# Fitting a minibinder to a putative pre-16S rRNA nuclease

The surface this binder covers combines a stretch of β-strand with neighboring helices, mixing hydrophobic and charged side chains. It belongs to a putative pre-16S rRNA nuclease from unclassified Candidatus Gracilibacteria. Every structure here is a computed model, and every binding outcome is predicted from those models rather than measured.

Target sequence: MYLGIDLGDKRCGVAVYVQGIVLPKAIILRPKLVSELRKLVKEYSVEELVVGLPYDLYGKKLRQLDKTKVFIEKLKNIFPDKKIVGIDERFTSFEADNILDTIGIKDKQGQKDDISAALILESYINKKKNTL

The starting binder, 67 residues with two helices: SKERRRRIRELKRELKSLFRELHKLNKIDKKNGKFSDKEADQYQSLLRQMAFAMRQLKKAEKAEKQQ

In silico complex, binder last:
């Protein structure tokens, strides 16, 4: 079982992979993220947590990358028996904001939509399937 | 090159379209609390298409960067 995280300053998206299906699961306020992750990891018997690494479309590191790496190290301490993986995901907060501005001016709160977490997780699962 | 830059623009347009469709389904999920079987299948299909297009865009941008 896998869990995907799109880490944000205020809101975080979470998705799970169960029985061959990636499902958007939650948008969680940043201060509550760890407590909610403990519940989800237990509930879904999660073995691997996948965190999106924020790069722009040109591969440049975004300012949030260092914060994300610090969080990944924190997760390793919190879940020492689980695999914690950072994956290069370029359609996170930055590109989600641009797309949302284009299609839905009213819904700025959707920028931390769990769609980003689902994309992170789908990308990771697809890479594992294509290891050949 | 002109062809590569055109491809990058096309991929970005495709990603915007795919994201709009995923966003519509995600709003339905939040409102109703879950997907129907048909909506879940559609969501998975769009998600895979978007993931594929993102990989193609990454490849095209790497090649453009080498210029």
């Amino acid at each position: 079982m896998y869990l995907g995280i799109d880490l944000g300053d205020k809101r975080c998206g979470v998705a799970v992979y169960v029985q061959g299906i990636v499902l958007p699961k939650a948008i969680i306020l940043r201060p509550k993220l760890v407590s909610e992750l403990r519940k989800l990891v237990k509930e879904y018997s999660v073995e691997e947590l996948v965190v999106g690494l924020p790069y722009d479309l040109y591969g440049k590191k975004l300012r949030q990358l260092d914060k994300t790496k610090v969080f990944i190290e924190k997760l390793k301490n919190i879940f020492p028996d689980k695999k914690i993986v950072g994956i290069d995901e370029r359609f996170t907060s930055f590109e989600a904001d641009n797309i949302l501005d284009t299609i839905g001016i009213k819904d700025k709160q959707g920028q931390k939509d769990d769609i980003s977490a689902a994309l992170i997780l789908e990308s990771y699962i697809n890479k594992k399937k294509n290891t050949l | 090159s002109k062809e590569r830059r055109r491809r990058i623009r096309e991929l970005k347009r495709e990603l915007k379209s795919l994201f709009r469709e995923l966003h519509k389904l995600n709003k339905i999920d939040k409102k109703n609390g879950k997907f129907s079987d048909k909506e879940a299948d559609q969501y998975q299909s769009l998600l895979r298409q978007m993931a594929f297009a993102m990989r193609q865009l990454k490849k095209a941008e790497k090649a453009e960067k080498q210029q």

Each candidate adds mutations to the running best, initially this starting design. Residues belong to the binder unless I assign them to the target.

## The two binder helices

The first candidate has isoleucine in place of Leu15, tyrosine in place of Arg20 and aspartate in place of Lys65. Their original contacts are unknown, because the starting design has no reliable docking position. Judged against the running best, predicted binding is about the same. Placement stays uncertain, and the mutations are dropped.

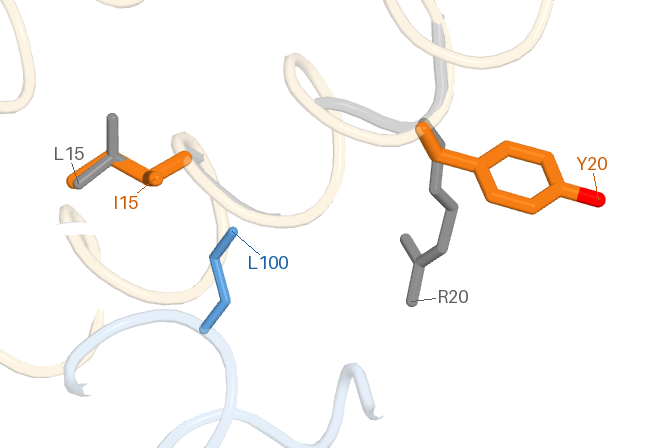
Isoleucine at 15 and tyrosine at 20 with target Leu100; old side chains are gray, new ones orange and target residues blue. In every panel, a dashed line is a polar contact in that particular model; the text follows the consensus of the predictions, so the two can differ.

Next comes phenylalanine in place of Leu22 on helix 1, again without known contacts. The computed outcome is negative. Neither version docks convincingly enough to explain why, and leucine stays.

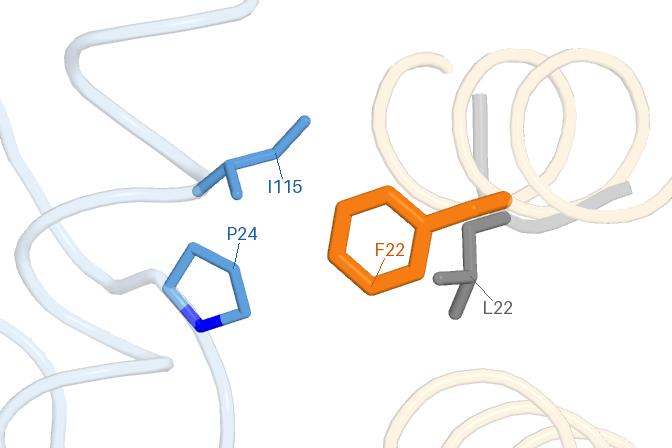
Phenylalanine in place of Leu22, with target Pro24 and Ile115.

Now take arginine in place of Lys30 on helix 1 and asparagine in place of Gln44 on helix 2. Predicted affinity rises, making this the running best. A defined pose appears: Arg30 rests against target Gln111 and forms a salt bridge with target Asp114, while Asn44 meets target Ile21 and Val22, hydrogen bonding to the valine's backbone. These directional contacts may fix the orientation, though neither mutation can be credited alone.

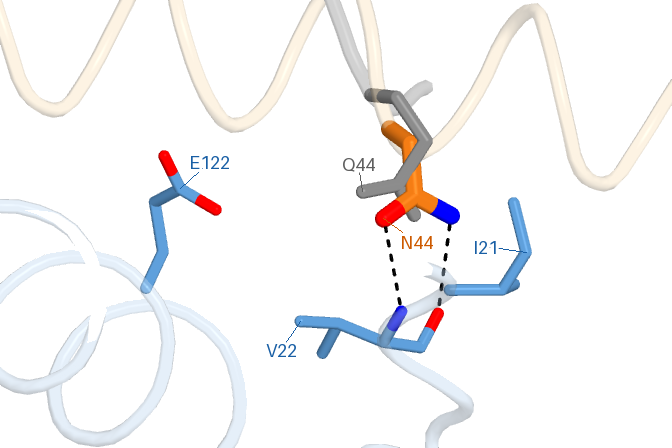
Asparagine in place of Gln44, with target Ile21, Val22 and Glu122.

## The rim and center of the interface

This candidate puts glutamate in place of Lys16, which lies against target Thr102, and leucine in place of Arg55, which grazes target Asn126. Modeled binding weakens sharply, so both are discarded. The pose becomes uncertain again; lost positive charge may matter, but the contacts cannot settle that.

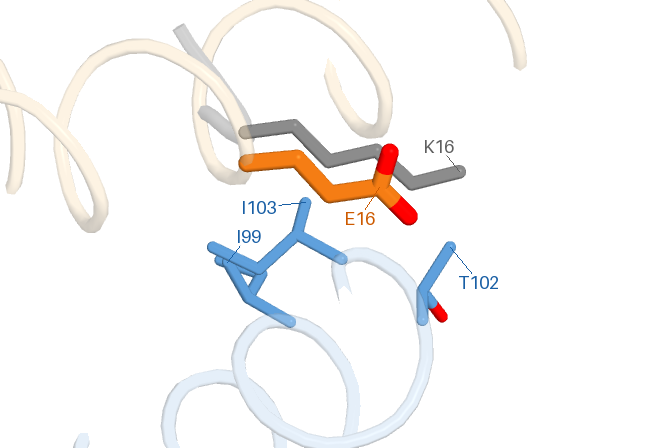
Glutamate in place of Lys16, with target Ile99, Thr102 and Ile103.

Consider leucine in place of His23, tyrosine in place of Asp29 and phenylalanine in place of Tyr43. His23 touches target Ile105 and hydrogen bonds to target Gln111, Asp29 skims target Pro24, and Tyr43 covers target Pro24 and Ala118. Binding is expected to increase, and all three carry forward. Binder Leu23 meets target Ile115, Tyr29 lies on the proline, Phe43 keeps its predecessor's partners, and Asn26 gains a hydrogen bond to the backbone of target Gln111. Better coverage of nonpolar surface is a plausible shared benefit.

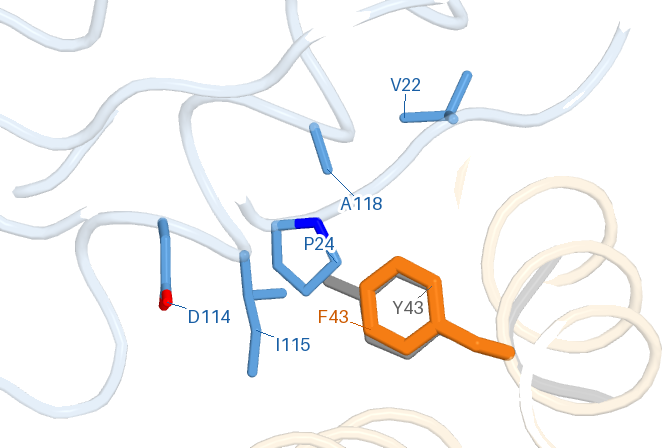
Phenylalanine in place of Tyr43, with target Val22, Pro24, Asp114, Ile115 and Ala118.

Next is asparagine in place of Ala51, which scarcely reaches target Leu119 and Glu122. It confers much better predicted binding and joins the running best. Asn51 hydrogen bonds to that glutamate and to the leucine's backbone, suggesting that a short amide satisfies polar groups a methyl cannot. Elsewhere, Ala40 meets target Ile21 and Lys58 pairs with target Glu95.

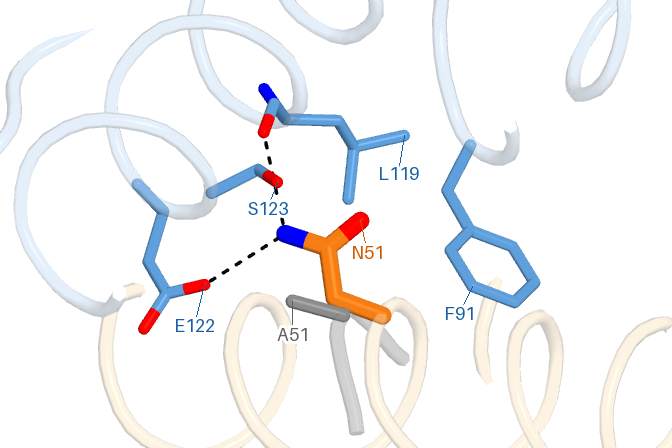
Asparagine in place of Ala51, with target Phe91, Leu119, Glu122 and Ser123.

## Hydrophobic surfaces

Here alanine goes in place of Leu22, which contacts target Ile115, and leucine in place of Asp41, which brushes target Ile21. The computed outcome is roughly flat, and neither is kept. Both new residues only graze those partners. Phe43 picks up target Ile115, perhaps compensating, while Lys58 loses its salt bridge.

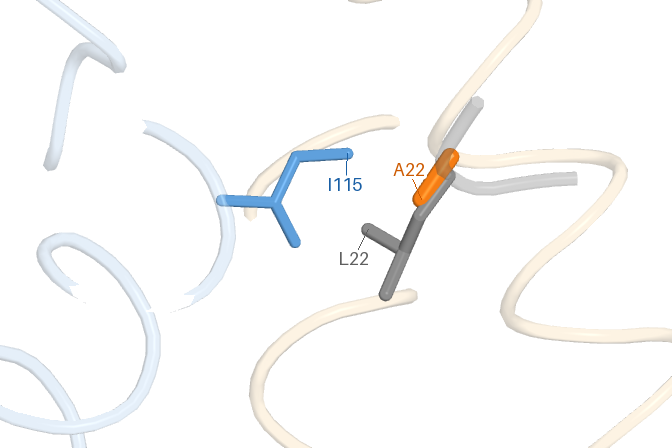
Alanine in place of Leu22, with target Ile115.

Another candidate has isoleucine in place of Phe19 and valine in place of Met54. The ring spans target Leu100, Ile105 and Ile115; the methionine touches target Phe91 and Ile99. Predicted affinity falls, and the pair is dropped. Val54 keeps its partners, but Ile19 reaches only target Leu100, so the smaller side chain probably leaves this patch underfilled.

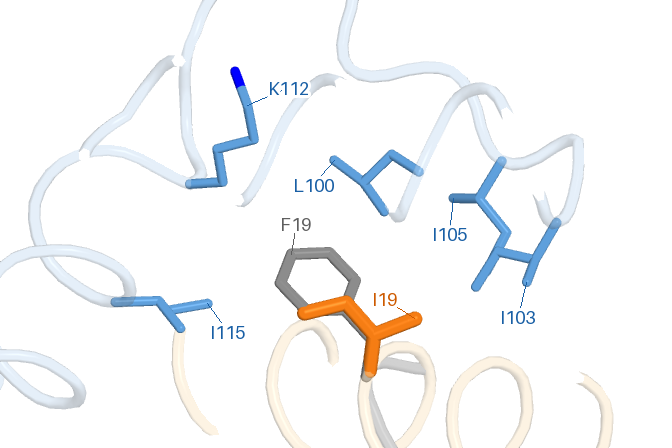
Isoleucine in place of Phe19, with target Leu100, Ile105 and Ile115.

## The strand and its neighboring helix

Now try threonine in place of Tyr29 and methionine in place of Arg30. Tyr29 covers target Leu23 and Pro24, while Arg30 bonds with target Gln111 and Asp114. Binding is predicted to weaken, so the running best stands. Thr29 makes no lasting contact, and Met30 merely leans on target Gln111. Lost ring packing and charge pairing could both contribute.

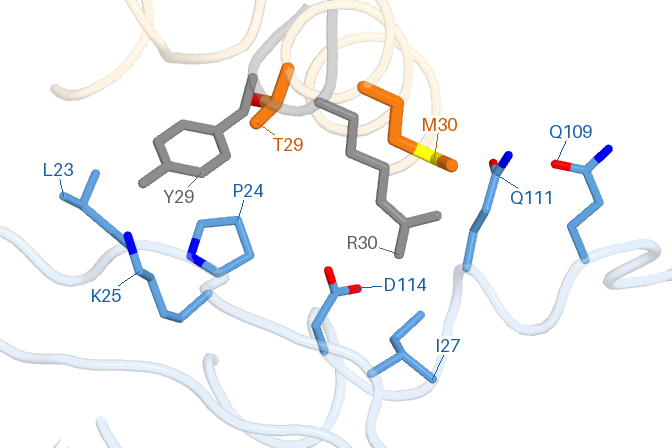
Threonine at 29 and methionine at 30, with target Leu23, Pro24, Gln111 and Asp114.

The next pair is leucine in place of Phe35, a loop residue against target Leu23 and Pro24, and phenylalanine in place of Asn51, which bonds to target Leu119 and Glu122. Binding is expected to decrease greatly, and neither is kept. No dependable pose remains. Phenylalanine cannot replace the amide's hydrogen bonds, although the loop mutation may share the blame.

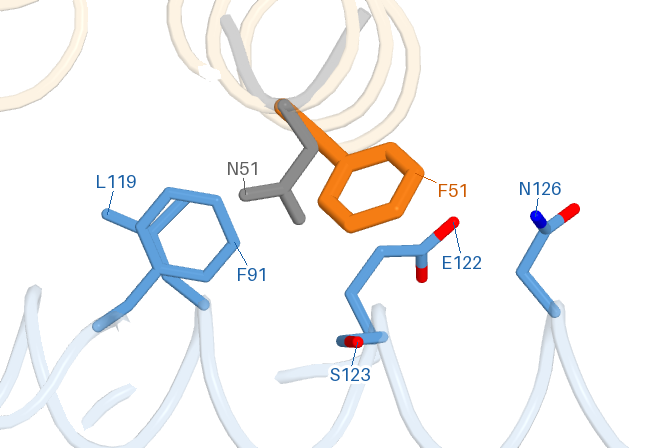
Phenylalanine in place of Asn51, with target Leu119, Glu122, Ser123 and Asn126.

Then come serine in place of Asn26, tyrosine in place of Phe43 and glutamate in place of Asn44. The originals contact, respectively, target Gln111, Asp114 and Ile115; target Pro24 and Ala118; and target Ile21 and Val22. The set confers much poorer predicted binding and is discarded. Ser26 loses the bond to target Gln111, Tyr43 keeps its partners, and Glu44 only brushes target Gly20. I suspect the lost hydrogen bond to the strand backbone, but it is not isolated.

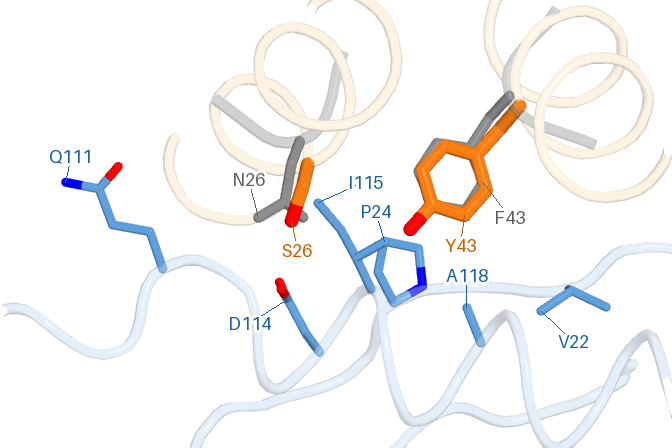
Serine at 26 and tyrosine at 43, with target Pro24, Gln111, Asp114, Ile115 and Ala118.

## Around target Phe91 and across the interface

This candidate puts alanine in place of Asn26, which hydrogen bonds to target Gln111 and Asp114, and arginine in place of Met54, which touches target Phe91 and Ile99. The computed outcome is positive, and it becomes the running best. Ala26 keeps only its contact with target Ile115. Arg54 still lies along target Phe91 and adds a hydrogen bond to target Thr92, while Tyr29 gains target Lys25. A long stem with a polar tip plausibly suits position 54, though alanine's preference for helices may also help.

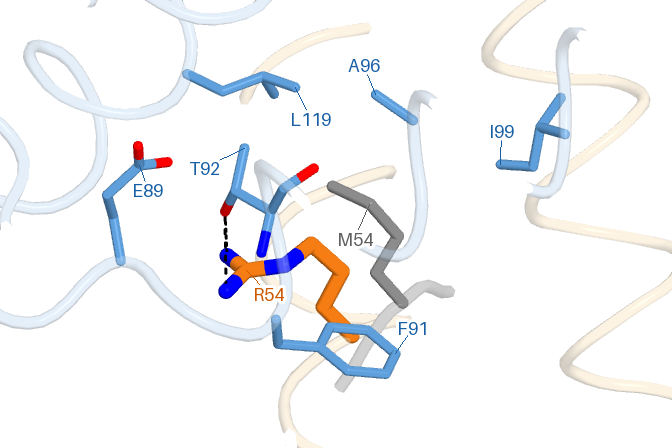
Arginine in place of Met54, with target Glu89, Phe91, Thr92 and Ile99.

Next are glutamine in place of Tyr29, which spans target Leu23, Pro24 and Lys25, and methionine in place of Arg54, beside target Phe91 and Thr92. Predicted affinity falls, and both are dropped. Gln29 holds only the proline, bonding to its backbone, and Met54 lacks the threonine hydrogen bond. Either loss could be responsible.

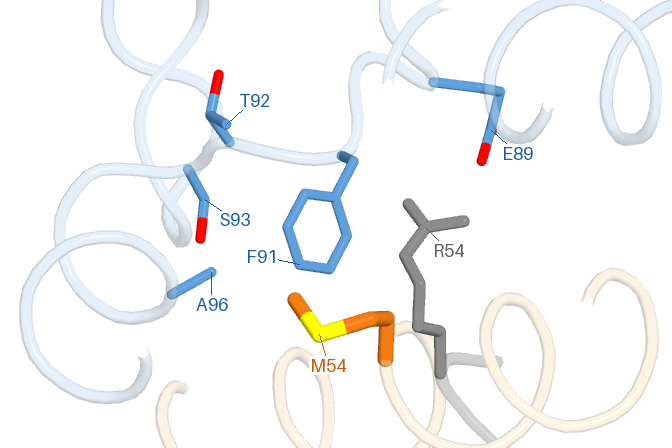
Methionine in place of Arg54, with target Glu89, Phe91 and Thr92.

Now tyrosine goes in place of Asn51, the hydrogen bond partner of target Leu119 and Glu122. Modeled binding weakens severely, so asparagine stays. The pose shifts, Tyr51 lands on target Ser123 and Asn126, and Arg48 leaves target Glu122. The ring seems too bulky for the amide's spot, consistent with the earlier phenylalanine candidate.

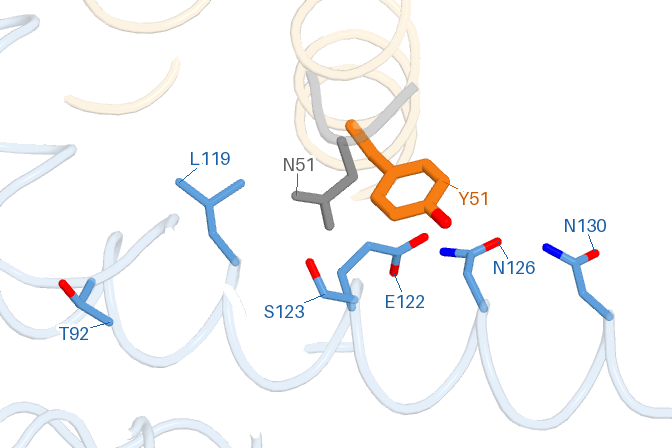
Tyrosine in place of Asn51, with target Leu119, Glu122, Ser123 and Asn126.

Consider phenylalanine in place of both Lys16 and Tyr29, with lysine in place of Arg54. Lys16 touches target Thr102, while Tyr29 and Arg54 hydrogen bond to target Lys25 and Thr92, respectively. Binding is expected to drop steeply, and the running best stands. Docking is too uncertain to assign a cause, although losing tyrosine's hydroxyl is one possibility.

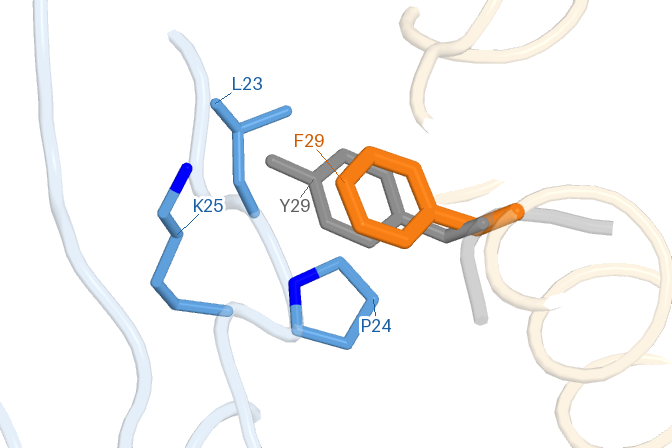
Phenylalanine in place of Tyr29, with target Leu23, Pro24 and Lys25.

Another set has serine in place of Phe19 and histidine in place of both Arg30 and Arg54. Phe19 sits among target Ile99, Leu100, Lys112 and Ile115; Arg30 engages target Gln111 and Asp114, and Arg54 target Phe91 and Thr92. The set confers far weaker predicted binding and is dropped. Ser19 only grazes target Ile99 and Ile103, while His30 and His54 hydrogen bond to target Asp114 and Glu95, respectively. Those bonds probably cannot repay the lost hydrophobic burial and salt bridge.

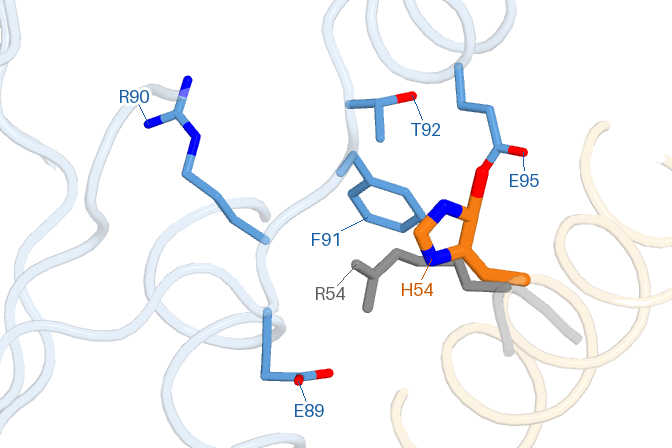
Histidine in place of Arg54, with target Phe91, Thr92 and Glu95.

## The whole interface

The overall best carries Leu23, Ala26, Tyr29, Arg30, Phe43, Asn44, Asn51 and Arg54. It has a confidently modeled interface and is predicted to bind far better than the start.

Its sequence: SKERRRRIRELKRELKSLFRELLKLAKIYRKNGKFSDKEADQFNSLLRQMNFARRQLKKAEKAEKQQ

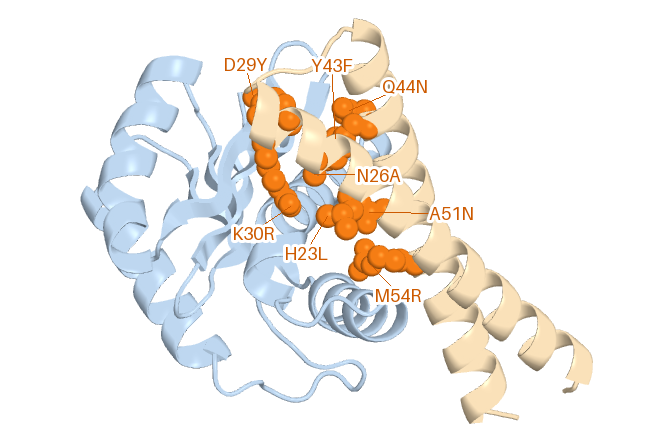
The final complex, with the target pale blue, the binder pale orange and mutated side chains as orange spheres.

The predictions favor hydrophobic coverage held in register by well-placed polar groups. Phe19, Leu23 and Ala26 cover the patch around target Ile115, while rings at 29, 35 and 43 surround target Pro24. Leu47 and Met50 contact target Leu119 but are untested.

The clearest preference is a short amide at 51, hydrogen bonding to target Glu122 and the backbone of target Leu119. Combined mutations also support asparagine at 44 for the strand backbone, arginine at 30 for target Asp114, and arginine at 54 for target Phe91 and Thr92.

The models argue against a bulky ring at 51 and, with less certain attribution, against shrinking 19 or 29, removing the charge at 30, or placing glutamate at 44. Both candidates that replace Lys16 also fare far worse in prediction, so lysine is the safer choice there.